The target was a YokE-like PH domain-containing protein from Listeria. Its site centred on a β-strand bearing hydrophobic and lysine side chains, bordered by other strands and an acidic loop.

Target sequence: MYETMIAKAGARELLGMNTSLIYGSFSYRIEGELMELDGLWISNEDAFIFYLENEEIYLLKKFAYEEIQILEQKISIVSMTKKLILKFKNKESYTLLVANGEAKVFANSVNERIQKVSQD

Starting minibinder, 86 residues: MKTSKEADIVLTDEEGNVRRAVAQPLSDDPSPRIRFEKLPDGSQRLVVRNSIATSEMILYPTASLKVRVEYARIGLGTFGVKLQEL

Here is the predicted structure of the unmutated complex.
């Protein structure tokens, strides 16, 4: 699944020399119901991306770094799952549950890019 | 200050359980926040922009999913996207 998704992302030209990525869930609430989707979180020089593709659907969500406040690492003792909290400047936040990849490395890479955009 | 919800893509399965959706627009308004088109191969493409992200979805012709867009009200008035029947 992880390797297959990376190959698909490569075919879509979403990867580059300076790309950082993880595989994990993207969760949010719709009308009180918790929704979760598994896909790639991709950090490029230009955009922060969530990507998912199968035989039924292609989904690409591009976030502008200038709209992101911070990507925080949290360690959940209860679930023993690596968590990242994506906080936006508009006070919204998303929880990312990391299934594959280096959560700390990814968060550091994304935050460096957020800081670079804020300094401009 | 309270603001209106922004548009996002919400999908549902054939049983009507909400996962993510793509909806057809309610009007001919060519708003840059929501664009819908049918591609030559029968796929349905939806682009939704909100304050934090641009989202693109393509639903292939063999898909069993039904999709809708949640309403967004953004300070200058009301526009809506018709929810696709579940």
């Amino acid at each position: 699944m992880y390797e297959t998704m990376i190959a698909k992302a490569g075919a879509r030209e979403l990867l580059g020399m300076n790309t950082s990525l993880i595989y994990g869930s993207f969760s949010y609430r719709i009308e009180g119901e918790l929704m979760e989707l598994d896909g790639l979180w991709i950090s490029n020089e230009d955009a922060f991306i969530f990507y998912l593709e199968n035989e039924e659907i292609y989904l690409l969500k591009k976030f502008a770094y200038e709209e992101i406040q911070i990507l925080e690492q949290k360690i959940s003792i209860v679930s023993m799952t690596k968590k990242l909290i994506l906080k936006f400047k508009n006070k919204e936040s998303y929880t990312l549950l990391v299934a594959n990849g280096e959560a700390k490395v990814f968060a550091n890479s994304v935050n460096e890019r957020i800081q670079k955009v804020s300094q401009d | 200050m309270k603001t209106s919800k922004e548009a996002d893509i919400v999908l549902t399965d054939e049983e009507g359980n909400v996962r993510r959706a793509v909806a057809q627009p309610l009007s001919d308004d060519p708003s840059p926040r929501i664009r819908f088109e049918k591609l030559p191969d029968g796929s349905q493409r939806l682009v939704v922009r909100n304050s934090i992200a641009t989202s693109e979805m393509i639903l292939y012709p063999t898909a069993s999913l039904k999709v809708r867009v949640e309403y967004a009200r953004i300070g200058l008035g009301t526009f809506g996207v018709k929810l696709q029947e579940l």

Binder residues 53–58 formed a strand paired with target residues 58–62. Nothing was tested in the laboratory; all structures and outcomes were computed.

## Trial 1: M57N

Binder Met57, in the pairing strand, rested against target Ile57. Substituting asparagine made the design far less likely to bind, by the model. No reliable pose emerged, possibly because a short polar amide suited this hydrophobic surface poorly.

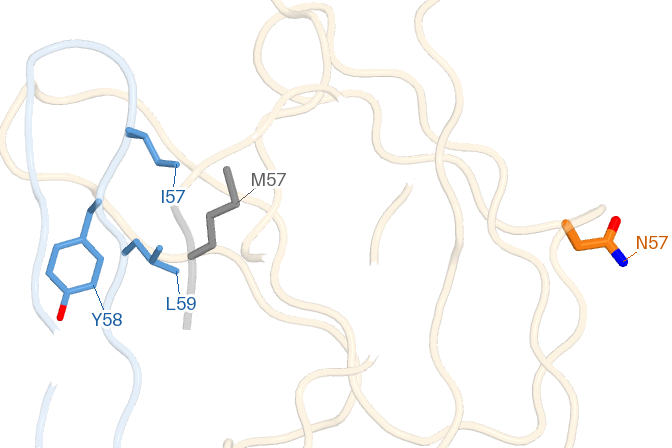
M57N overlaid on the earlier pose near target Ile57, Tyr58 and Leu59, with the old side chain gray, the new orange and target residues blue. In every panel, a dashed line is a polar contact in that particular model; the description keeps to bonds found in a majority of the models.

## Trial 2: R20I and S55F

Binder Arg20, in the second strand, had no steady contact, while Ser55 in the pairing strand hydrogen-bonded to target Lys61. The substitutions were predicted to be harmless but were not kept. In a shifted pose, Ile20 met target Leu37 and Ile57, and Phe55 met target Leu59. New packing may have offset lost hydrogen bonds.

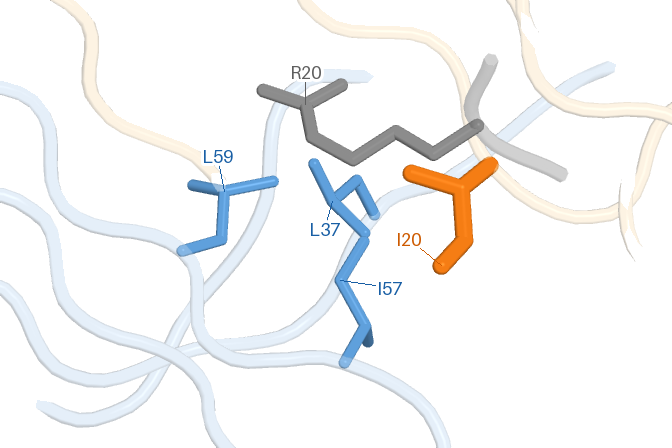
R20I near target Leu37, Ile57 and Leu59, with the old binder overlaid on the new pose.

## Trial 3: E56L and S64N

Binder Glu56 lay against target Tyr58 and paired backbones with Leu60; binder loop residue Ser64 hydrogen-bonded to target Glu56. Together, the substitutions were predicted to destabilize the complex greatly. The binder could not be placed confidently, and neither substitution could be singled out.

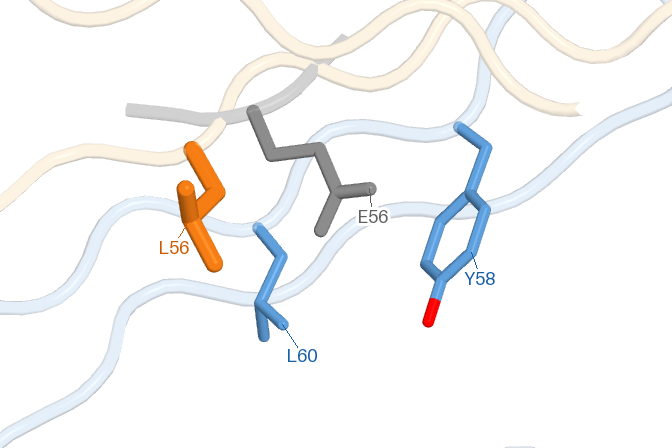
E56L beside target Tyr58 and Leu60.

## Trial 4: D8Q and T54Y

Binder Asp8, in the first strand, lacked a steady partner, and Thr54 paired backbones with target Lys62. The variant was about equal by the score and was set aside. Gln8 grazed target Ile30, and Tyr54 kept the pairing despite a shifted pose, plausibly because that bond needed no particular side chain.

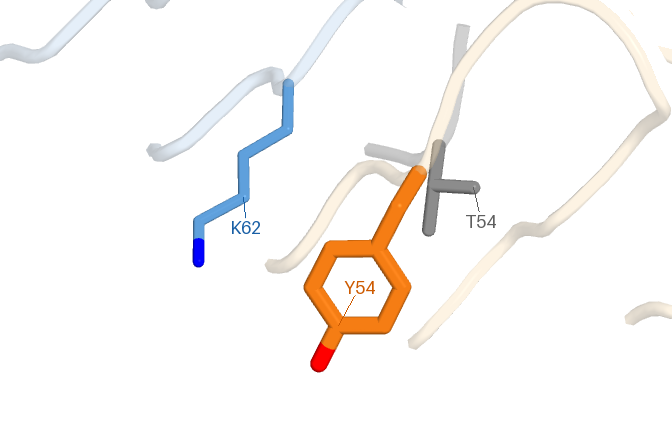
T54Y beside target Lys62.

## Trial 5: D8W and S51L

Binder Asp8 was replaced again, along with loop residue Ser51, which hydrogen-bonded to target Asn90. Predicted binding hardly changed, and neither substitution was retained. Trp8 settled against target Tyr28 and Ile30, while Leu51 brushed target Ala64 and Glu67. The aromatic packing perhaps balanced losses in the shifted pose, including binder Met57's contact with target Ile57.

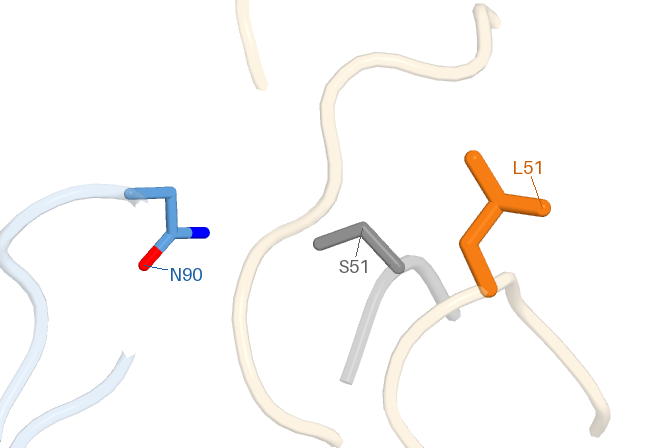
S51L beside target Asn90.

## Trial 6: I52T and S55L

Binder loop residue Ile52 touched target Phe88 and Tyr94, and binder Ser55 bonded to target Lys61. The variant was inferior by the score. As the pose moved, Thr52 left those aromatic rings for target Ala64 and Glu67, and Leu55 lay against target Leu59 and Lys61. The rearrangement may have been costly, but its cause was not isolated.

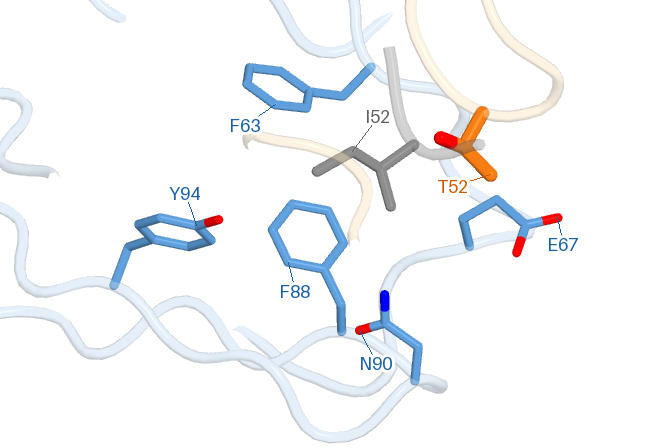
I52T among target Phe63, Glu67, Phe88, Asn90 and Tyr94.

## Trial 7: I52R and Y60L

This trial replaced binder Ile52 and loop residue Tyr60, which hydrogen-bonded to target Arg12 and Glu53 and lay across target residues 55–58. The design was predicted to bind more weakly. No dependable pose resulted, although a charged arginine may have fitted poorly where isoleucine had met aromatic rings.

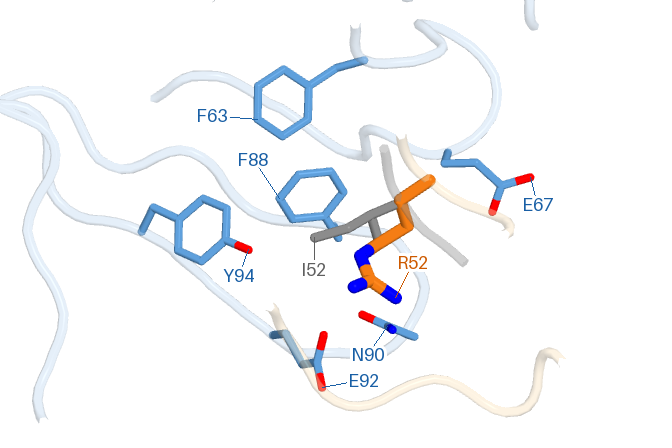
I52R near target Phe63, Phe88 and Tyr94.

## Trial 8: E70K

Glu70, in the binder helix, touched target Ile30 and sat near target Glu31. Lysine was predicted to stabilize the complex, and this became the best design so far. Lys70 made no steady contact, suggesting that the benefit came from removing repulsion between negative charges. Elsewhere, binder Ile52 gained a backbone bond to target Ala64 and binder Met57 reached target Leu59, while the bond to target Asn90 disappeared.

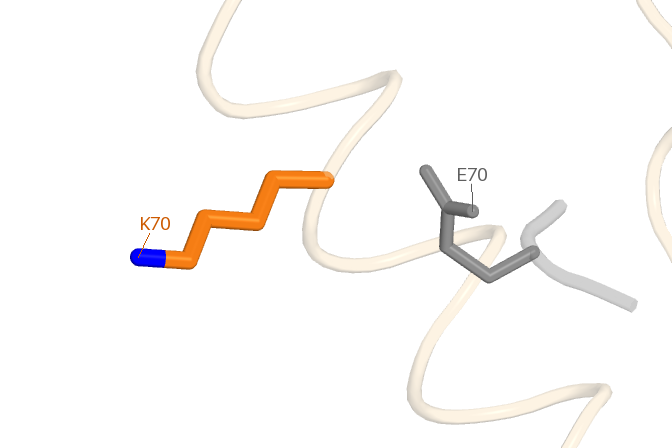
E70K, with the old binder overlaid on the new pose and no target residue close enough to draw.

## Trial 9: T54E and I74E

Binder Thr54 paired with target Lys62, and binder helix residue Ile74 nestled against target Tyr28, Met35 and Leu37. The two glutamates were predicted to be very harmful. Glu54 preserved the backbone bond, but Glu74 lost steady contact and the pose changed. Placing a charge against a hydrophobic patch seemed the likelier cause, though it was not tested alone.

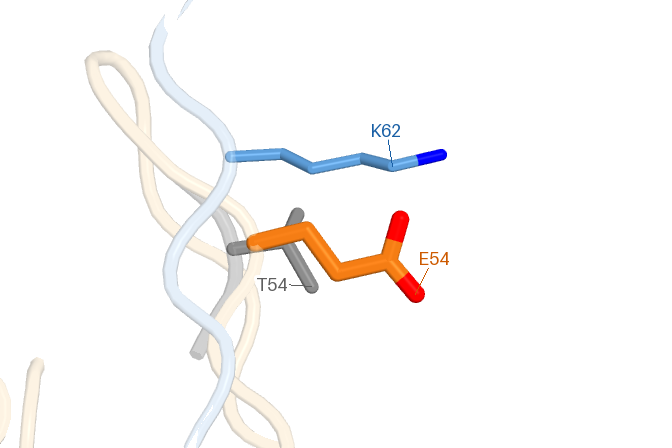
T54E beside target Lys62.

## Trial 10: E56R

Binder Glu56, which contacted target Tyr58 and Leu60, was now replaced alone. By the model, the variant was much less likely to bind. No trustworthy pose was available to explain why. Taken with trial 3, this suggested that the glutamate side chain mattered beyond its backbone pairing.

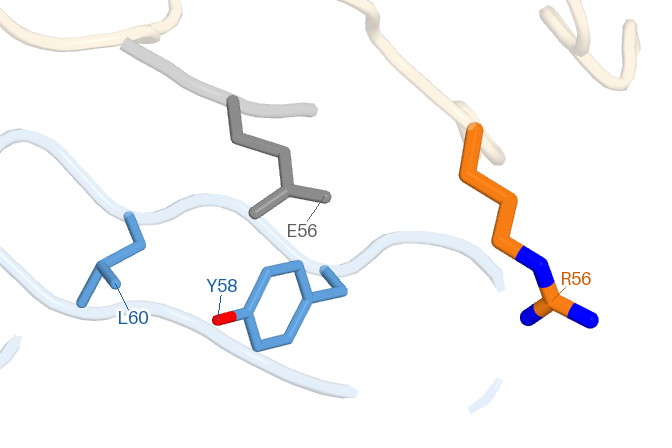
E56R overlaid on the earlier pose beside target Tyr58 and Leu60.

## Trial 11: Y60M and L83V

Binder Tyr60 covered target residues 55–58 and bonded to Glu53; Leu83, in the binder's sixth strand, grazed target Glu31. The pair was far inferior by the score. Met60 held only target Glu56, Val83 had no steady partner, and the binder shifted, losing its backbone bond to target Ala64. That wider movement may have mattered more than losing the ring.

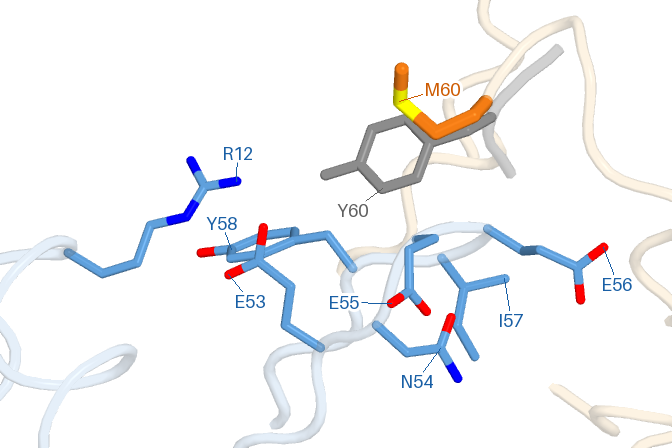
Y60M near target Arg12 and Glu53 through Tyr58.

## Trial 12: S51K and M57L

Binder Ser51 lightly touched target Glu67 and Asn90, while binder Met57 leaned on target Leu59. The variant was predicted to bind more tightly, and both substitutions were carried forward. Lys51 lay against target Glu67, and Leu57 maintained the hydrophobic contact. Charge attraction or leucine's lower flexibility could have contributed.

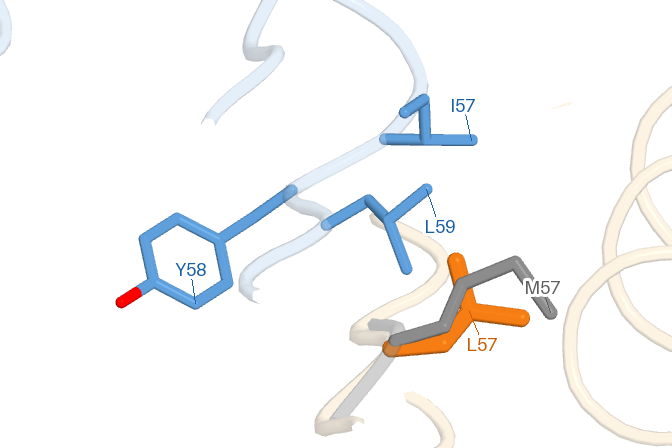
M57L beside target Ile57, Tyr58 and Leu59.

## Trial 13: I58F and I74M

Binder Ile58 met target Tyr58 through backbone pairing and packing, and binder Ile74 touched target Met35 and Leu37. The model predicted a strongly destabilized complex. Phe58 kept its contacts, but Met74 had no steady ones, and binder Glu56 and Tyr60 slipped off target Tyr58. Since both replacements were hydrophobic, shape probably mattered at one or both positions.

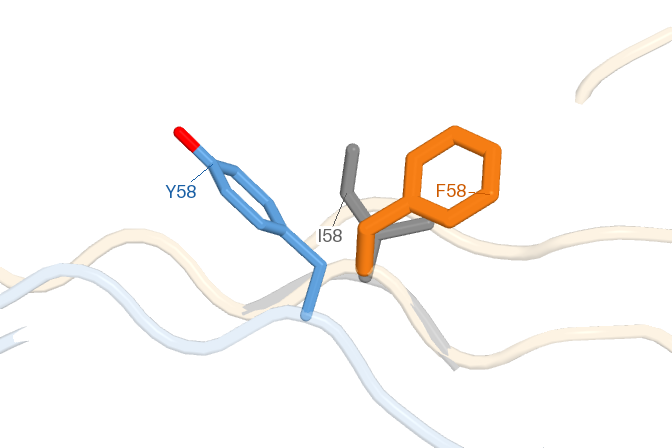
I58F beside target Tyr58.

## Trial 14: S55E and G75V

Binder Ser55 only skimmed target residues 59–61, and Gly75 in the binder helix had no steady contact. The substitutions were predicted to be helpful and joined the best design so far. Glu55 formed a salt bridge with target Lys61, and both new side chains pressed against target Leu59. Charge pairing, added hydrophobic cover or both could explain the gain.

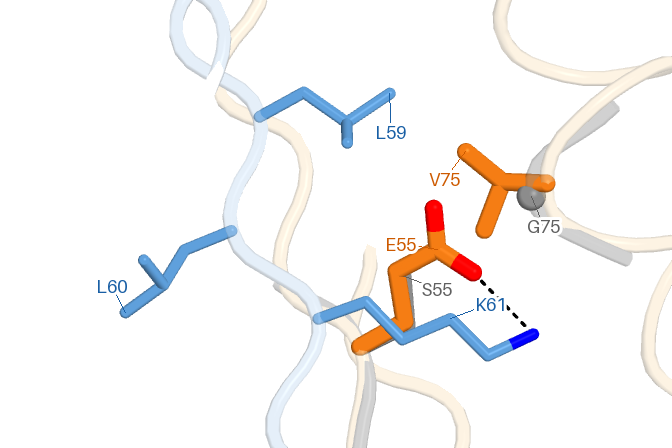
S55E and G75V beside target Leu59, Leu60 and Lys61.

## Trial 15: Y60N

Binder Tyr60 bonded to target Arg12 and Glu53 and spanned target residues 55–58. With asparagine, the design was about as likely to bind, by the model; tyrosine was retained. Asn60 kept the backbone pairing with target Glu56 and bonded to the backbone of target Glu55, perhaps compensating for the ring's lost contacts.

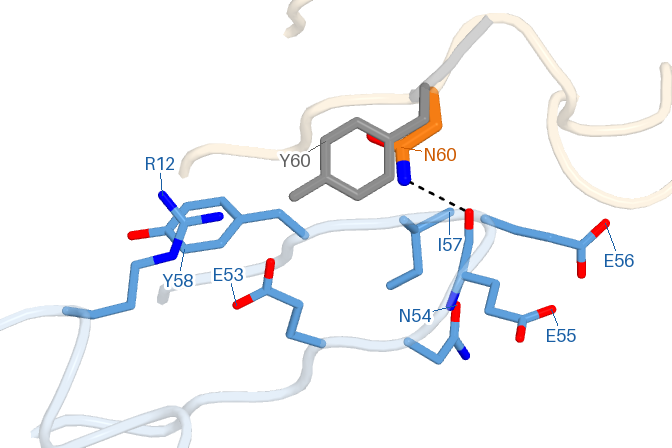
Y60N near target Arg12 and Glu53 through Tyr58.

## Trial 16: I52T and T62A

Binder Ile52 paired backbones with target Ala64 and touched Glu67 and Phe88; binder loop residue Thr62 bonded to the backbone of target Glu55. The substitutions were predicted to be harmless but were not adopted. Thr52 preserved isoleucine's contacts, plausibly through its similar branched shape. Ala62 merely brushed target Glu56, and binder Lys51 lost its salt bridge to target Glu67, suggesting that these peripheral polar bonds were dispensable.

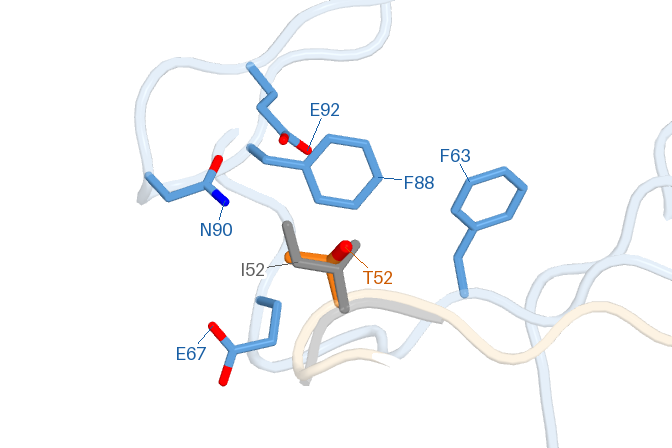
I52T near target Phe63, Glu67 and Phe88.

## The resulting design

The best design overall came from trial 14 and carried S51K, S55E, M57L, E70K and G75V. It was far superior to the start by the score, with a confidently predicted interface.

Final sequence: MKTSKEADIVLTDEEGNVRRAVAQPLSDDPSPRIRFEKLPDGSQRLVVRNKIATEELILYPTASLKVRVKYARIVLGTFGVKLQEL

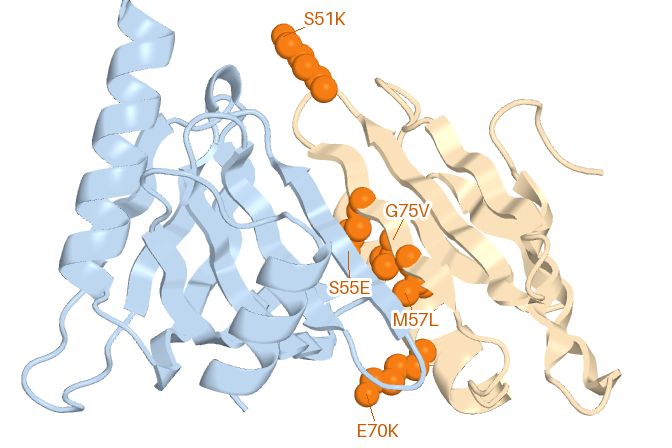
The final complex, with the target pale blue, the binder pale orange and the substituted side chains as orange spheres.

The predictions favored a binder strand paired with target residues 58–62, with glutamate at binder position 56, a hydrophobic residue such as leucine at 57 and isoleucine at 58. From the binder helix, Ile74 covered target Tyr28, Met35 and Leu37, and Val75 covered target Leu59. The favored charges were complementary: binder Glu55 faced target Lys61, binder Lys51 faced target Glu67, and lysine replaced the acid at binder position 70, near target Glu31. Binder position 52 accepted isoleucine or, in the final background, threonine, and position 60 accepted tyrosine or asparagine.

The predictions argued against Asn57, Arg56 and Glu70 in the binder. On evidence from paired substitutions only, they also cautioned against arginine at 52, leucine at 56, phenylalanine at 58, leucine or methionine at 60, and glutamate or methionine at 74.